Designing a nanobody against an integron gene cassette protein

The target is a bacterial integron gene cassette protein.

Target sequence: MRNLYTKSLEADIRQACNAAGASEPERNRDGILETTLADGETTVVIVPDEALRLVFKQDGKVTGTAALTGHMASPVMIALLLENANI

Starting nanobody, numbered sequentially along the chain: QVQLVESGGGSVQAGGSLRLSCAASGQTSSIKVVGWFRQAPGKEREGVAALITSGGVTYYADSVKGRFTVSLDNAKNTVYLQMNSLKPEDTALYYCAAALSIRIRFLRPESYAYWGQGTQVTVSA

The predicted pose of the binder on its target:
Amino acid sequence: MRNLYTKSLEADIRQACNAAGASEPERNRDGILETTLADGETTVVIVPDEALRLVFKQDGKVTGTAALTGHMASPVMIALLLENANI
Amino acid sequence: QVQLVESGGGSVQAGGSLRLSCAASGQTSSIKVVGWFRQAPGKEREGVAALITSGGVTYYADSVKGRFTVSLDNAKNTVYLQMNSLKPEDTALYYCAAALSIRIRFLRPESYAYWGQGTQVTVSA
């Protein structure tokens, strides 16, 4: 199974999750990182694509999606989005 | 200091498309985030989409993801909301809003300092 994340991107994601008070991200069956936000109810699927996509879910249902491109896919911006997971 | 004017609303049948425009004037360089919101009769105003004006970040509510696209034309100081595959549930008064900081909750109305007057979108079955 291919690693979908560069070493630096994965480190940035883990740093952002820690800064936002989210759980340590774990890979799902497809090798995609998932985390649970500080509210304990929101999960976020972090998909590396042409943009870094954050897919927010509550009760198994997608509630929103953010996309970050270029330098905006930084640990600070990722953490800010993880902290502002509002509908 | 900042004025926002929406346009492009109208009536369309389900499955159709509309493009809304949000023209900004005044001290437009201070605008850091533009959000689109909607309010249907009897419902609370809800966030639809947002973008950071410096680029690279967009956010969509799940109900519109894949169907709506927010974009910016810097030369015209205008933000667009392209609405495709419209459903009757999309019927609402649509507002654009501007925030002066990126440290906000992007789909929360209280995060935004400036608001347009709204443009009506009606989608018939």
């Amino acid at each position: 199974m291919r690693n979908l994340y560069t070493k630096s991107l994965e480190a940035d994601i883990r740093q952002a999750c820690n800064a936002a008070g989210a759980s340590e991200p774990e890979r799902n069956r497809d090798g995609i990182l998932e985390t649970t936000l500080a509210d304990g109810e929101t999960t976020v699927v972090i998909v590396p694509d042409e943009a870094l996509r954050l897919v927010f879910k509550q009760d198994g249902k997608v509630t929103g999606t953010a996309a970050l491109t270029g330098h905006m896919a930084s640990p600070v911006m990722i953490a800010l989005l993880l902290e502002n997971a509002n509908i | 200091q900042v004025q926002l004017v929406e346009s492009g609303g109208g009536s369309v049948q389900a499955g159709g498309s509309l493009r809304l425009s949000c023209a900004a004037s005044g001290q437009t360089s201070s605008i850091k985030v533009v959000g689109w919101f909607r309010q249907a009769p009897g419902k609370e105003r809800e966030g639809v989409a947002a973008l950071i004006t410096s680029g690279g970040v967009t956010y969509y509510a799940d109900s519109v993801k894949g169907r709506f696209t927010v974009s910016l034309d810097n030369a015209k100081n205008t933000v667009y909301l392209q609405m495709n595959s419209l459903k009757p549930e999309d019927t609402a008064l649509y507002y654009c809003a501007a925030a002066l900081s990126i440290r906000i909750r992007f789909l929360r109305p209280e995060s935004y300092a400036y608001w347009g007057q709204g443009t009506q979108v009606t989608v018939s079955a």

Every structure and every effect on binding described here is predicted by computation, not measured.

What happens when Ile102Asp puts a negative charge in place of a hydrophobic side chain in the nanobody's CDR3 loop?

Result: The change is predicted to diminish binding. Neither the starting design nor the variant has a reliable position on the target, so no contact explains the difference. The starting design remains the current lead.

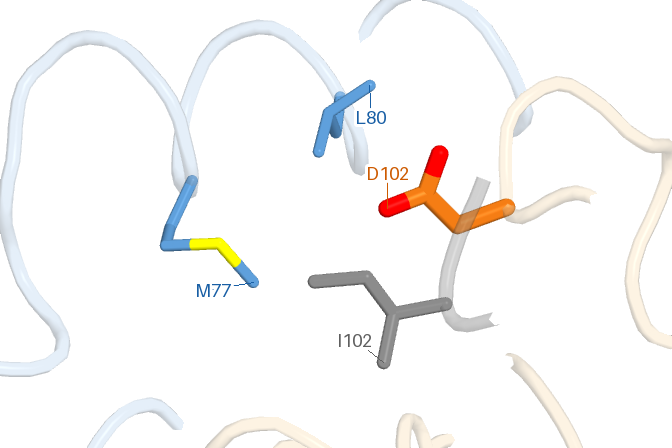
Ile102Asp near target Met77 and Leu80, with the old side chain gray, the new one orange and target residues blue. Here and below, any dashes link polar atoms that lie close in one sampled model; the text goes by what most predictions agree on, which may be fewer bonds.

How does Gly56Ala + Tyr59His + Ile104Val fare, with two changes in CDR2 and one in CDR3?

Result: Predicted affinity is lower. The step adds a methyl group at 56, shrinks the ring at 59 and shortens the side chain at 104. The placement stays uncertain, and no single change can be blamed.

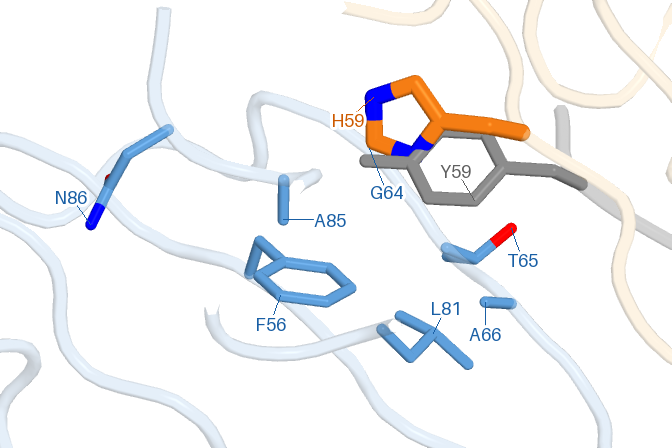
Tyr59His with target residues including Phe56, Gly64, Thr65 and Ala66.

What about Ile52Met + Ile102Glu + Arg103Tyr, which makes a CDR2 side chain more flexible and CDR3 more negative?

Result: This combination is predicted to impair binding. The nanobody again finds no dependable pose, leaving no contacts to interpret, and the changes are dropped.

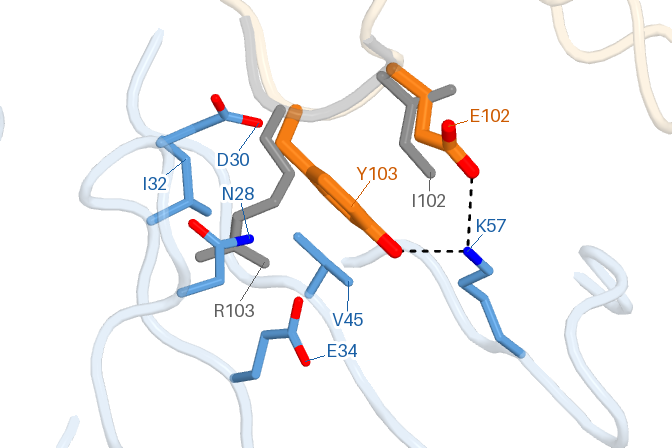
Arg103Tyr and Ile102Glu with target residues including Asp30, Ile32, Glu34 and Lys57, the old binder laid onto the new pose.

Suppose each of these loops receives an acidic residue, through Thr58Glu + Ile102Asp?

Result: The pair is predicted to diminish binding. How the nanobody sits on the target is still unresolved, and the current lead is unchanged.

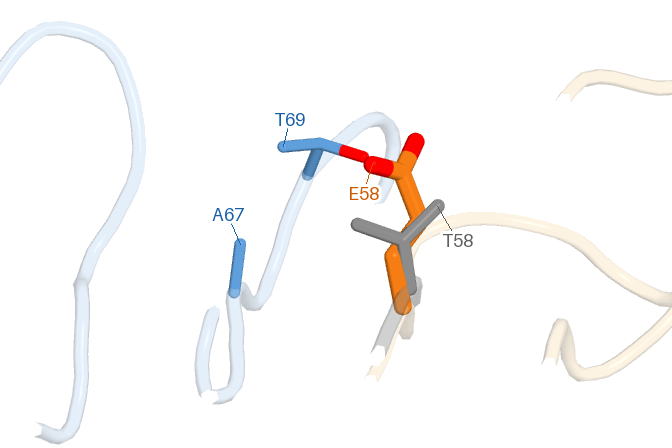
Thr58Glu with target Ala67 and Thr69.

What does Ile52Phe + Thr58Glu + Ile102Asp do, adding an aromatic ring in CDR2 to that same pair?

Result: Predicted affinity is higher, and a well-defined pose appears. The nanobody's Phe52 rests against Met77 and Leu80 on a target helix, and Asp102 also touches Leu80. Glu58 forms a backbone-to-backbone hydrogen bond with Ala67 on a target strand.

Only Phe52 separates this step from the previous one, so it makes the difference in this background. Its broad ring probably covers the helix's hydrophobic surface better than isoleucine can. Whether the two acidic residues help is unclear. All three changes are carried forward.

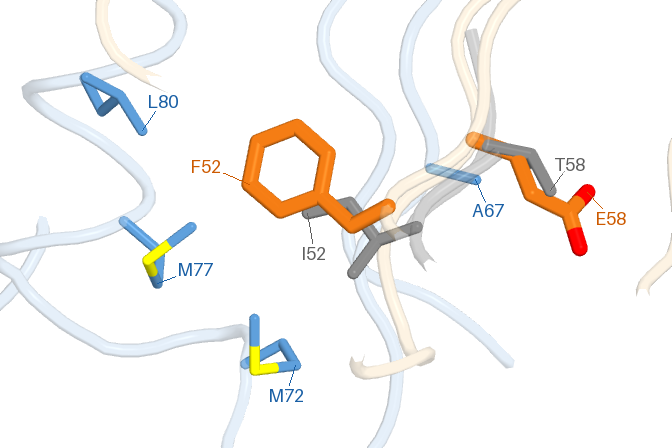
Thr58Glu and Ile52Phe with target Ala67, Met72, Met77 and Leu80.

Where does Tyr59Trp + Arg103Glu + Arg105Leu take us, enlarging a CDR2 ring and replacing two CDR3 arginines?

Result: The step is predicted to impair binding, and the pose becomes uncertain again. In the current lead, Tyr59 lies against the target's Phe56, Gly64, Ala66 and Ala85. Arg103 touches target Leu80 and forms a salt bridge with Glu83, while Arg105 rests on Asn84. A glutamate at 103 would be expected to repel Glu83, though the other changes may matter as much. None is kept.

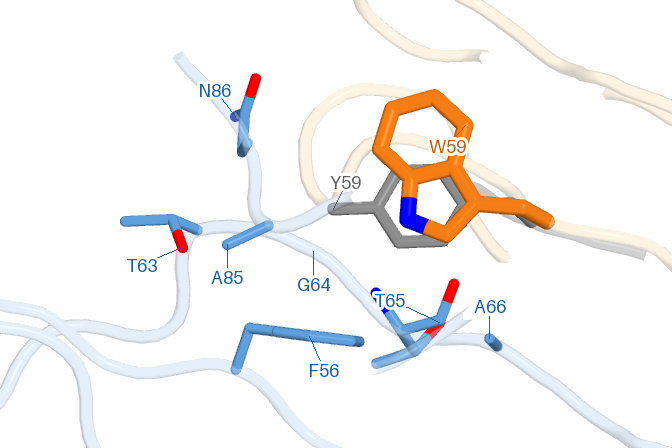
Tyr59Trp with target residues including Phe56, Gly64, Ala66 and Ala85.

What follows from Leu107Val + Arg108Lys, two conservative changes further along CDR3?

Result: They are predicted to boost binding greatly, and both join the current lead. The contacts do not explain why. Residue 107 has no consistent contact with the target before or after, and Lys108 gives up the arginine's faint touch on target Ile87. Elsewhere, the nanobody's Val57 shifts from target Leu81 to Met77, and Tyr59 loses contact with Phe56 and Ala85. An indirect effect on the shape of CDR3 is possible, but the credit cannot be divided between the changes.

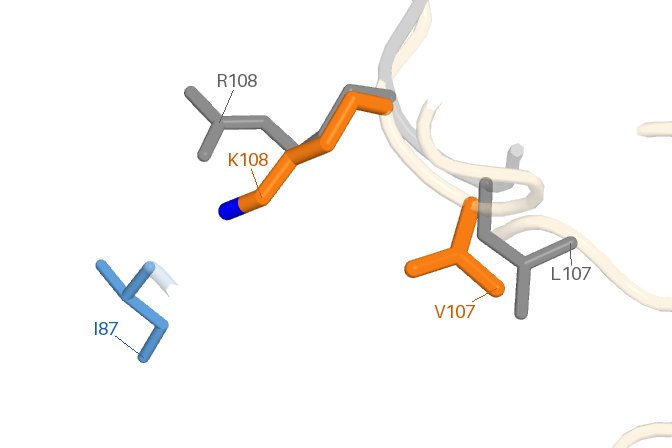
Arg108Lys and Leu107Val with target Ile87.

How do rings in the middle of CDR3 fare, with Ile104His + Arg105Phe?

Result: Predicted affinity is much lower, and the pair is discarded. In the current lead, the backbone of Ile104 hydrogen-bonds to target Asn84, while Arg105 bonds to the backbone of Asn84 and lies against both it and Ile87. His104 still makes a hydrogen bond to Asn84, but Phe105 only grazes that residue. The nanobody's Arg103 also loses its contact with Leu80, although Val107 now reaches Ile87. A phenyl ring cannot replace arginine's hydrogen bonding, which may account for part of the loss.

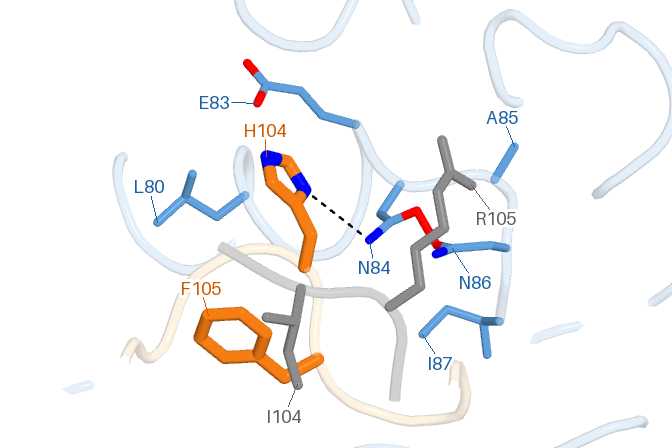
Arg105Phe and Ile104His with target residues including Leu80, Asn84 and Ile87.

What if Ile104Gln is made alone, giving this position a longer, polar side chain?

Result: It is predicted to diminish binding sharply. The backbone hydrogen bond from 104 to target Asn84 disappears, leaving only a marginal contact, and the nanobody's Phe52 loses target Met72. New contacts form, with Val57 on Leu81, Phe106 on Asn84 and the Arg105 backbone bonding to Asn84, but they evidently do not compensate. Glutamine may let the loop settle in a less suitable register. Isoleucine stays.

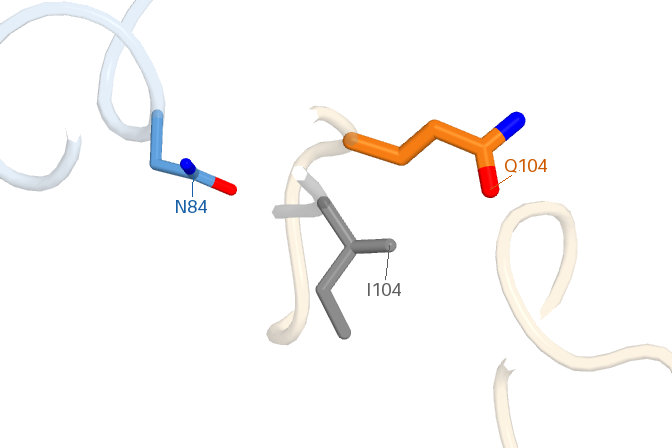
Ile104Gln with target Asn84.

And Ile104Val alone, which keeps the branched shape but removes one carbon?

Result: This is predicted to improve binding greatly, and Val104 is carried forward. It retains the backbone hydrogen bond to target Asn84, and its neighbours gain bonds of their own. The Asp102 backbone now bonds to Asn84, and Arg105 trades its packing against Asn84 for a hydrogen bond to the backbone of Ala85. In CDR2, Val57 regains target Leu81.

A compact, branched side chain seems to help the loop fit the end of the helix. The same change was part of the second step, with different companions and no settled pose, so a combination's outcome need not reflect each of its members.

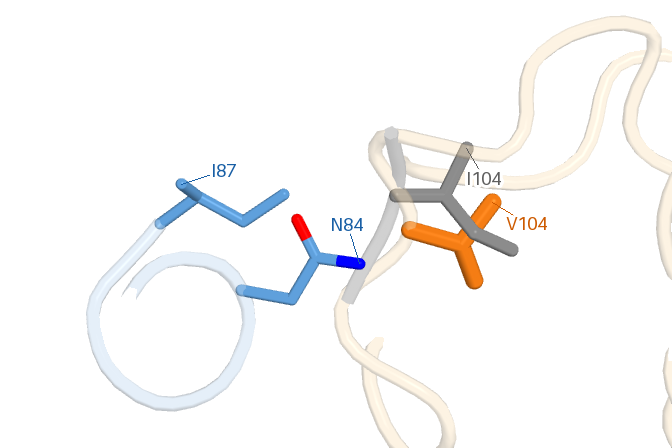
Ile104Val with target Asn84 and Ile87.

What comes of Phe52Gly + Tyr59Arg + Arg105Gln, which replaces two CDR2 rings and a CDR3 charge?

Result: Predicted affinity is far lower, and no reliable pose remains. In the current lead, Phe52 covers the target's Met72, Met77, Leu80 and Leu81, and Tyr59 lies along Gly64, Thr65 and Ala66. Arg105 both touches Ala85 and Ile87 and bonds to their backbones. Glycine has no side chain to cover a hydrophobic patch, but with all three sites altered together, its share of the loss is unknown. The step is rejected.

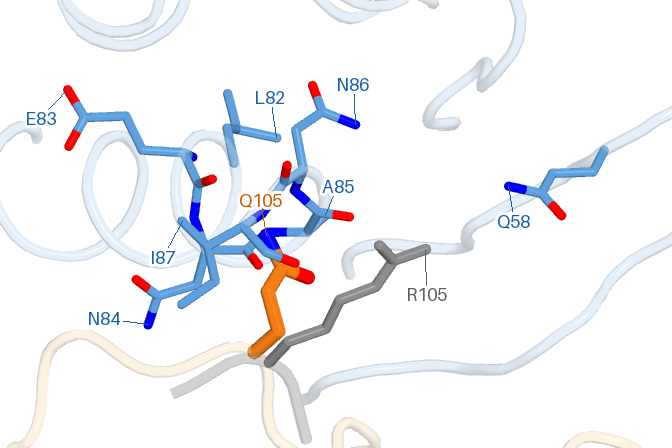
Arg105Gln with target residues including Asn84, Ala85 and Ile87, the variant laid onto the earlier design's pose.

How does CDR3 respond to Asp102Leu + Val104His + Arg105Phe?

Result: The trio is predicted to impair binding severely and is not kept. Leu102 touches target Leu80 just as aspartate does, and the backbones of 102 and 104 still bond to Asn84. Phe105, however, rests on Asn84 without arginine's bonds to Ala85 and Ile87. The unchanged Arg103 loses both Leu80 and its salt bridge to Glu83, while Lys108 picks up Ile87. The lost polar contacts are a plausible cause, and the step says little about leucine itself.

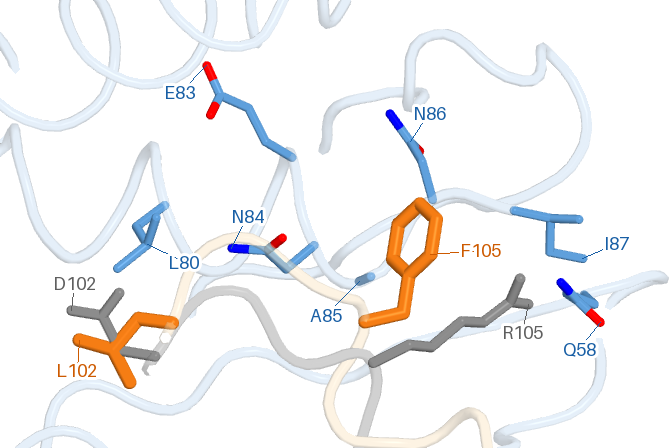
Arg105Phe and Asp102Leu with target residues including Leu80, Glu83, Asn84, Ala85 and Ile87.

What is the effect of Phe52Tyr + Tyr59Ile, adding a hydroxyl to one CDR2 ring and replacing the other with a branched chain?

Result: Predicted affinity is much lower, so the current lead stands. Tyr52 keeps only Met77 from the target's hydrophobic patch. Ile59 touches Ala66 and Ile87 but loses Gly64 and Thr65. In CDR3, Asp102 loses its bond to Asn84 and Arg105 lets go of Ala85. The hydroxyl may be unwelcome among nonpolar side chains, though the change at 59 could also be shifting the whole nanobody.

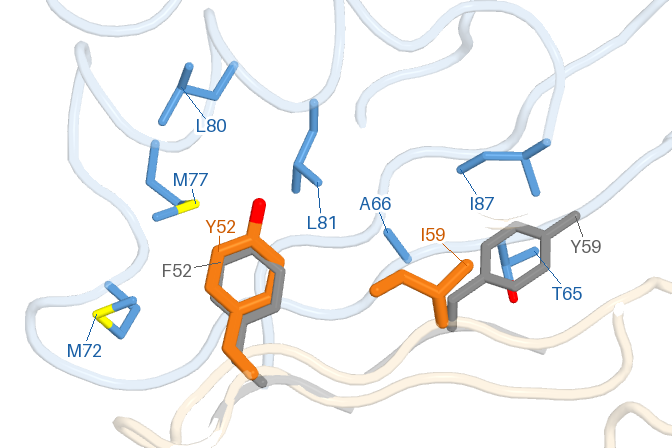
Tyr59Ile and Phe52Tyr with target residues including Thr65, Ala66, Met72, Met77, Leu80 and Leu81.

What happens with Arg103Lys + Lys108Arg, which swaps two basic residues in CDR3 and leaves the net charge alone?

Result: The swap is predicted to diminish binding and is dropped. Lys103 still touches target Leu80 but makes no salt bridge with Glu83. Arg108 brushes Ile87, and Arg105 gains contact with Asn84. Arginine's longer reach may be what allows the salt bridge, but this step also undoes a change from an earlier favorable pair, so either position could be responsible.

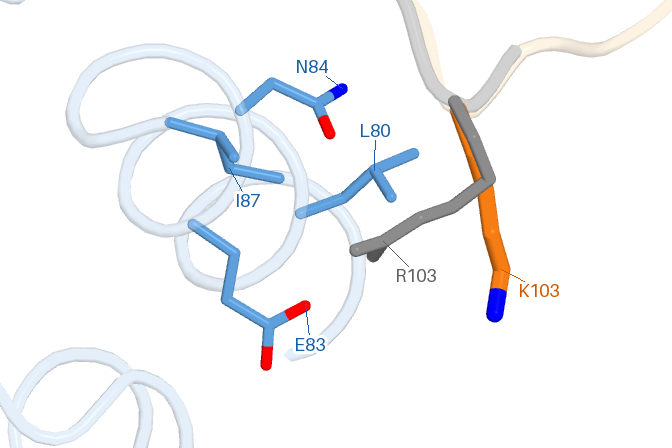
Arg103Lys with target Leu80, Glu83, Asn84 and Ile87.

What does Tyr59Val do by itself in CDR2?

Result: It is predicted to impair binding greatly. Tyrosine lies along the target's Gly64, Thr65 and Ala66, whereas with valine the nanobody has no dependable pose. Glycine and alanine leave a flat, open stretch of strand that probably suits a ring and lies beyond valine's reach. Size alone may not suffice, since tryptophan also lost the pose, albeit alongside other changes. Tyr59 stays.

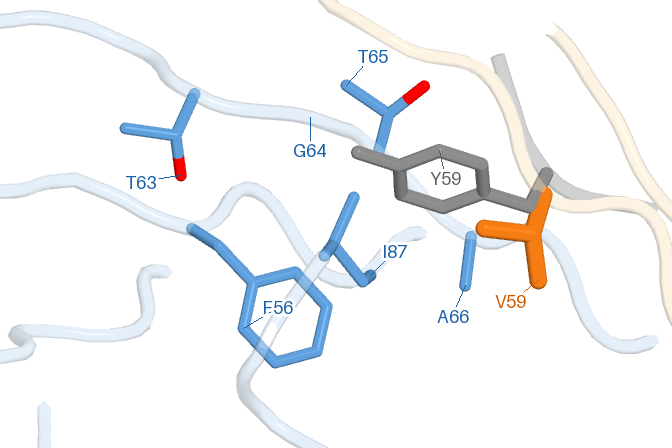
Tyr59Val with target residues including Gly64, Thr65 and Ala66.

And what of Arg105Leu by itself, exchanging a charged CDR3 side chain for a hydrophobic one?

Result: Predicted affinity is far lower, and arginine is retained. Leucine still lies against target Ala85 and Ile87, but the hydrogen bonds to their backbones vanish, as does the bond from the nanobody's Asp102 to Asn84. Packing alone therefore seems insufficient. The end of a helix exposes backbone carbonyl groups, which arginine can bond to and leucine's side chain cannot.

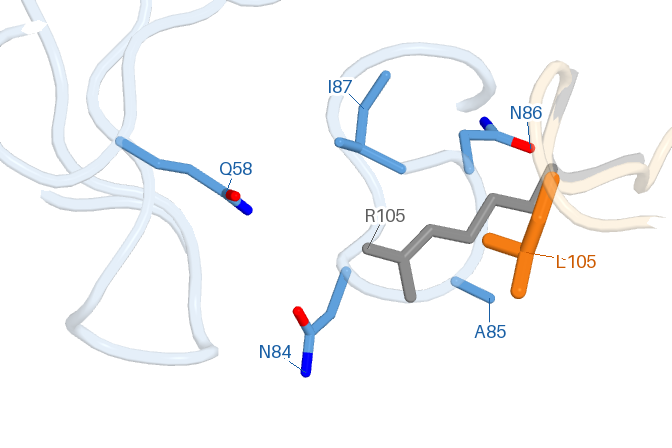
Arg105Leu with target residues including Asn84, Ala85 and Ile87.

The best design overall carries Ile52Phe + Thr58Glu + Ile102Asp + Ile104Val + Leu107Val + Arg108Lys. Its modelled interface is well defined, and its predicted affinity is far higher than that of the starting design.

Final nanobody: QVQLVESGGGSVQAGGSLRLSCAASGQTSSIKVVGWFRQAPGKEREGVAALFTSGGVEYYADSVKGRFTVSLDNAKNTVYLQMNSLKPEDTALYYCAAALSDRVRFVKPESYAYWGQGTQVTVSA

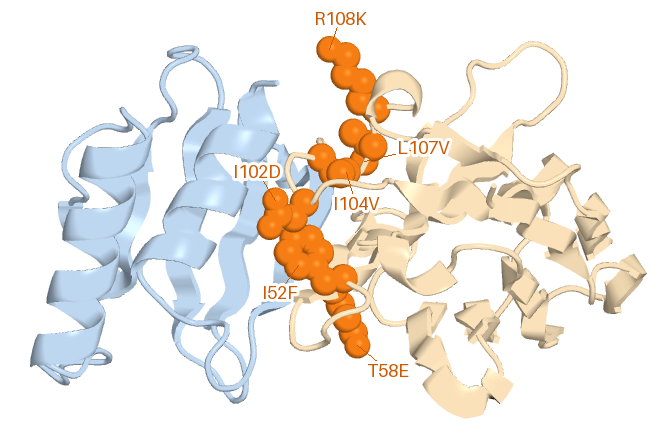
The whole final complex, with the target pale blue, the nanobody pale orange and side chains that differ from the start as orange spheres.

So what does this target want from a binder? Along the target's strand and the loop that follows, the predictions favor backbone pairing, with nanobody Gly56, Glu58, Tyr60 and Asp62 bonding to Thr69, Ala67, Thr65 and Thr63, respectively. They also favor tyrosine at 59, lying over that strand. On the hydrophobic patch of target Met72, Met77, Leu80 and Leu81, they favor phenylalanine at 52, supported by Val57 and Phe106.

At the end of the target helix, the predictions favor a small, branched residue at 104, with the backbones of 102 and 104 bonding to Asn84. They favor arginine at 105 for the backbone of Ala85 and Ile87, and probably arginine at 103 for Glu83. Val107 and Lys108 are favored as a pair, for reasons the contacts leave open.

The clearest things to avoid, each predicted to impair binding greatly on its own, are valine at 59, glutamine at 104 and leucine at 105. Glycine or tyrosine at 52, histidine at 104 and phenylalanine at 105 are also suspect, though they appear only in combinations.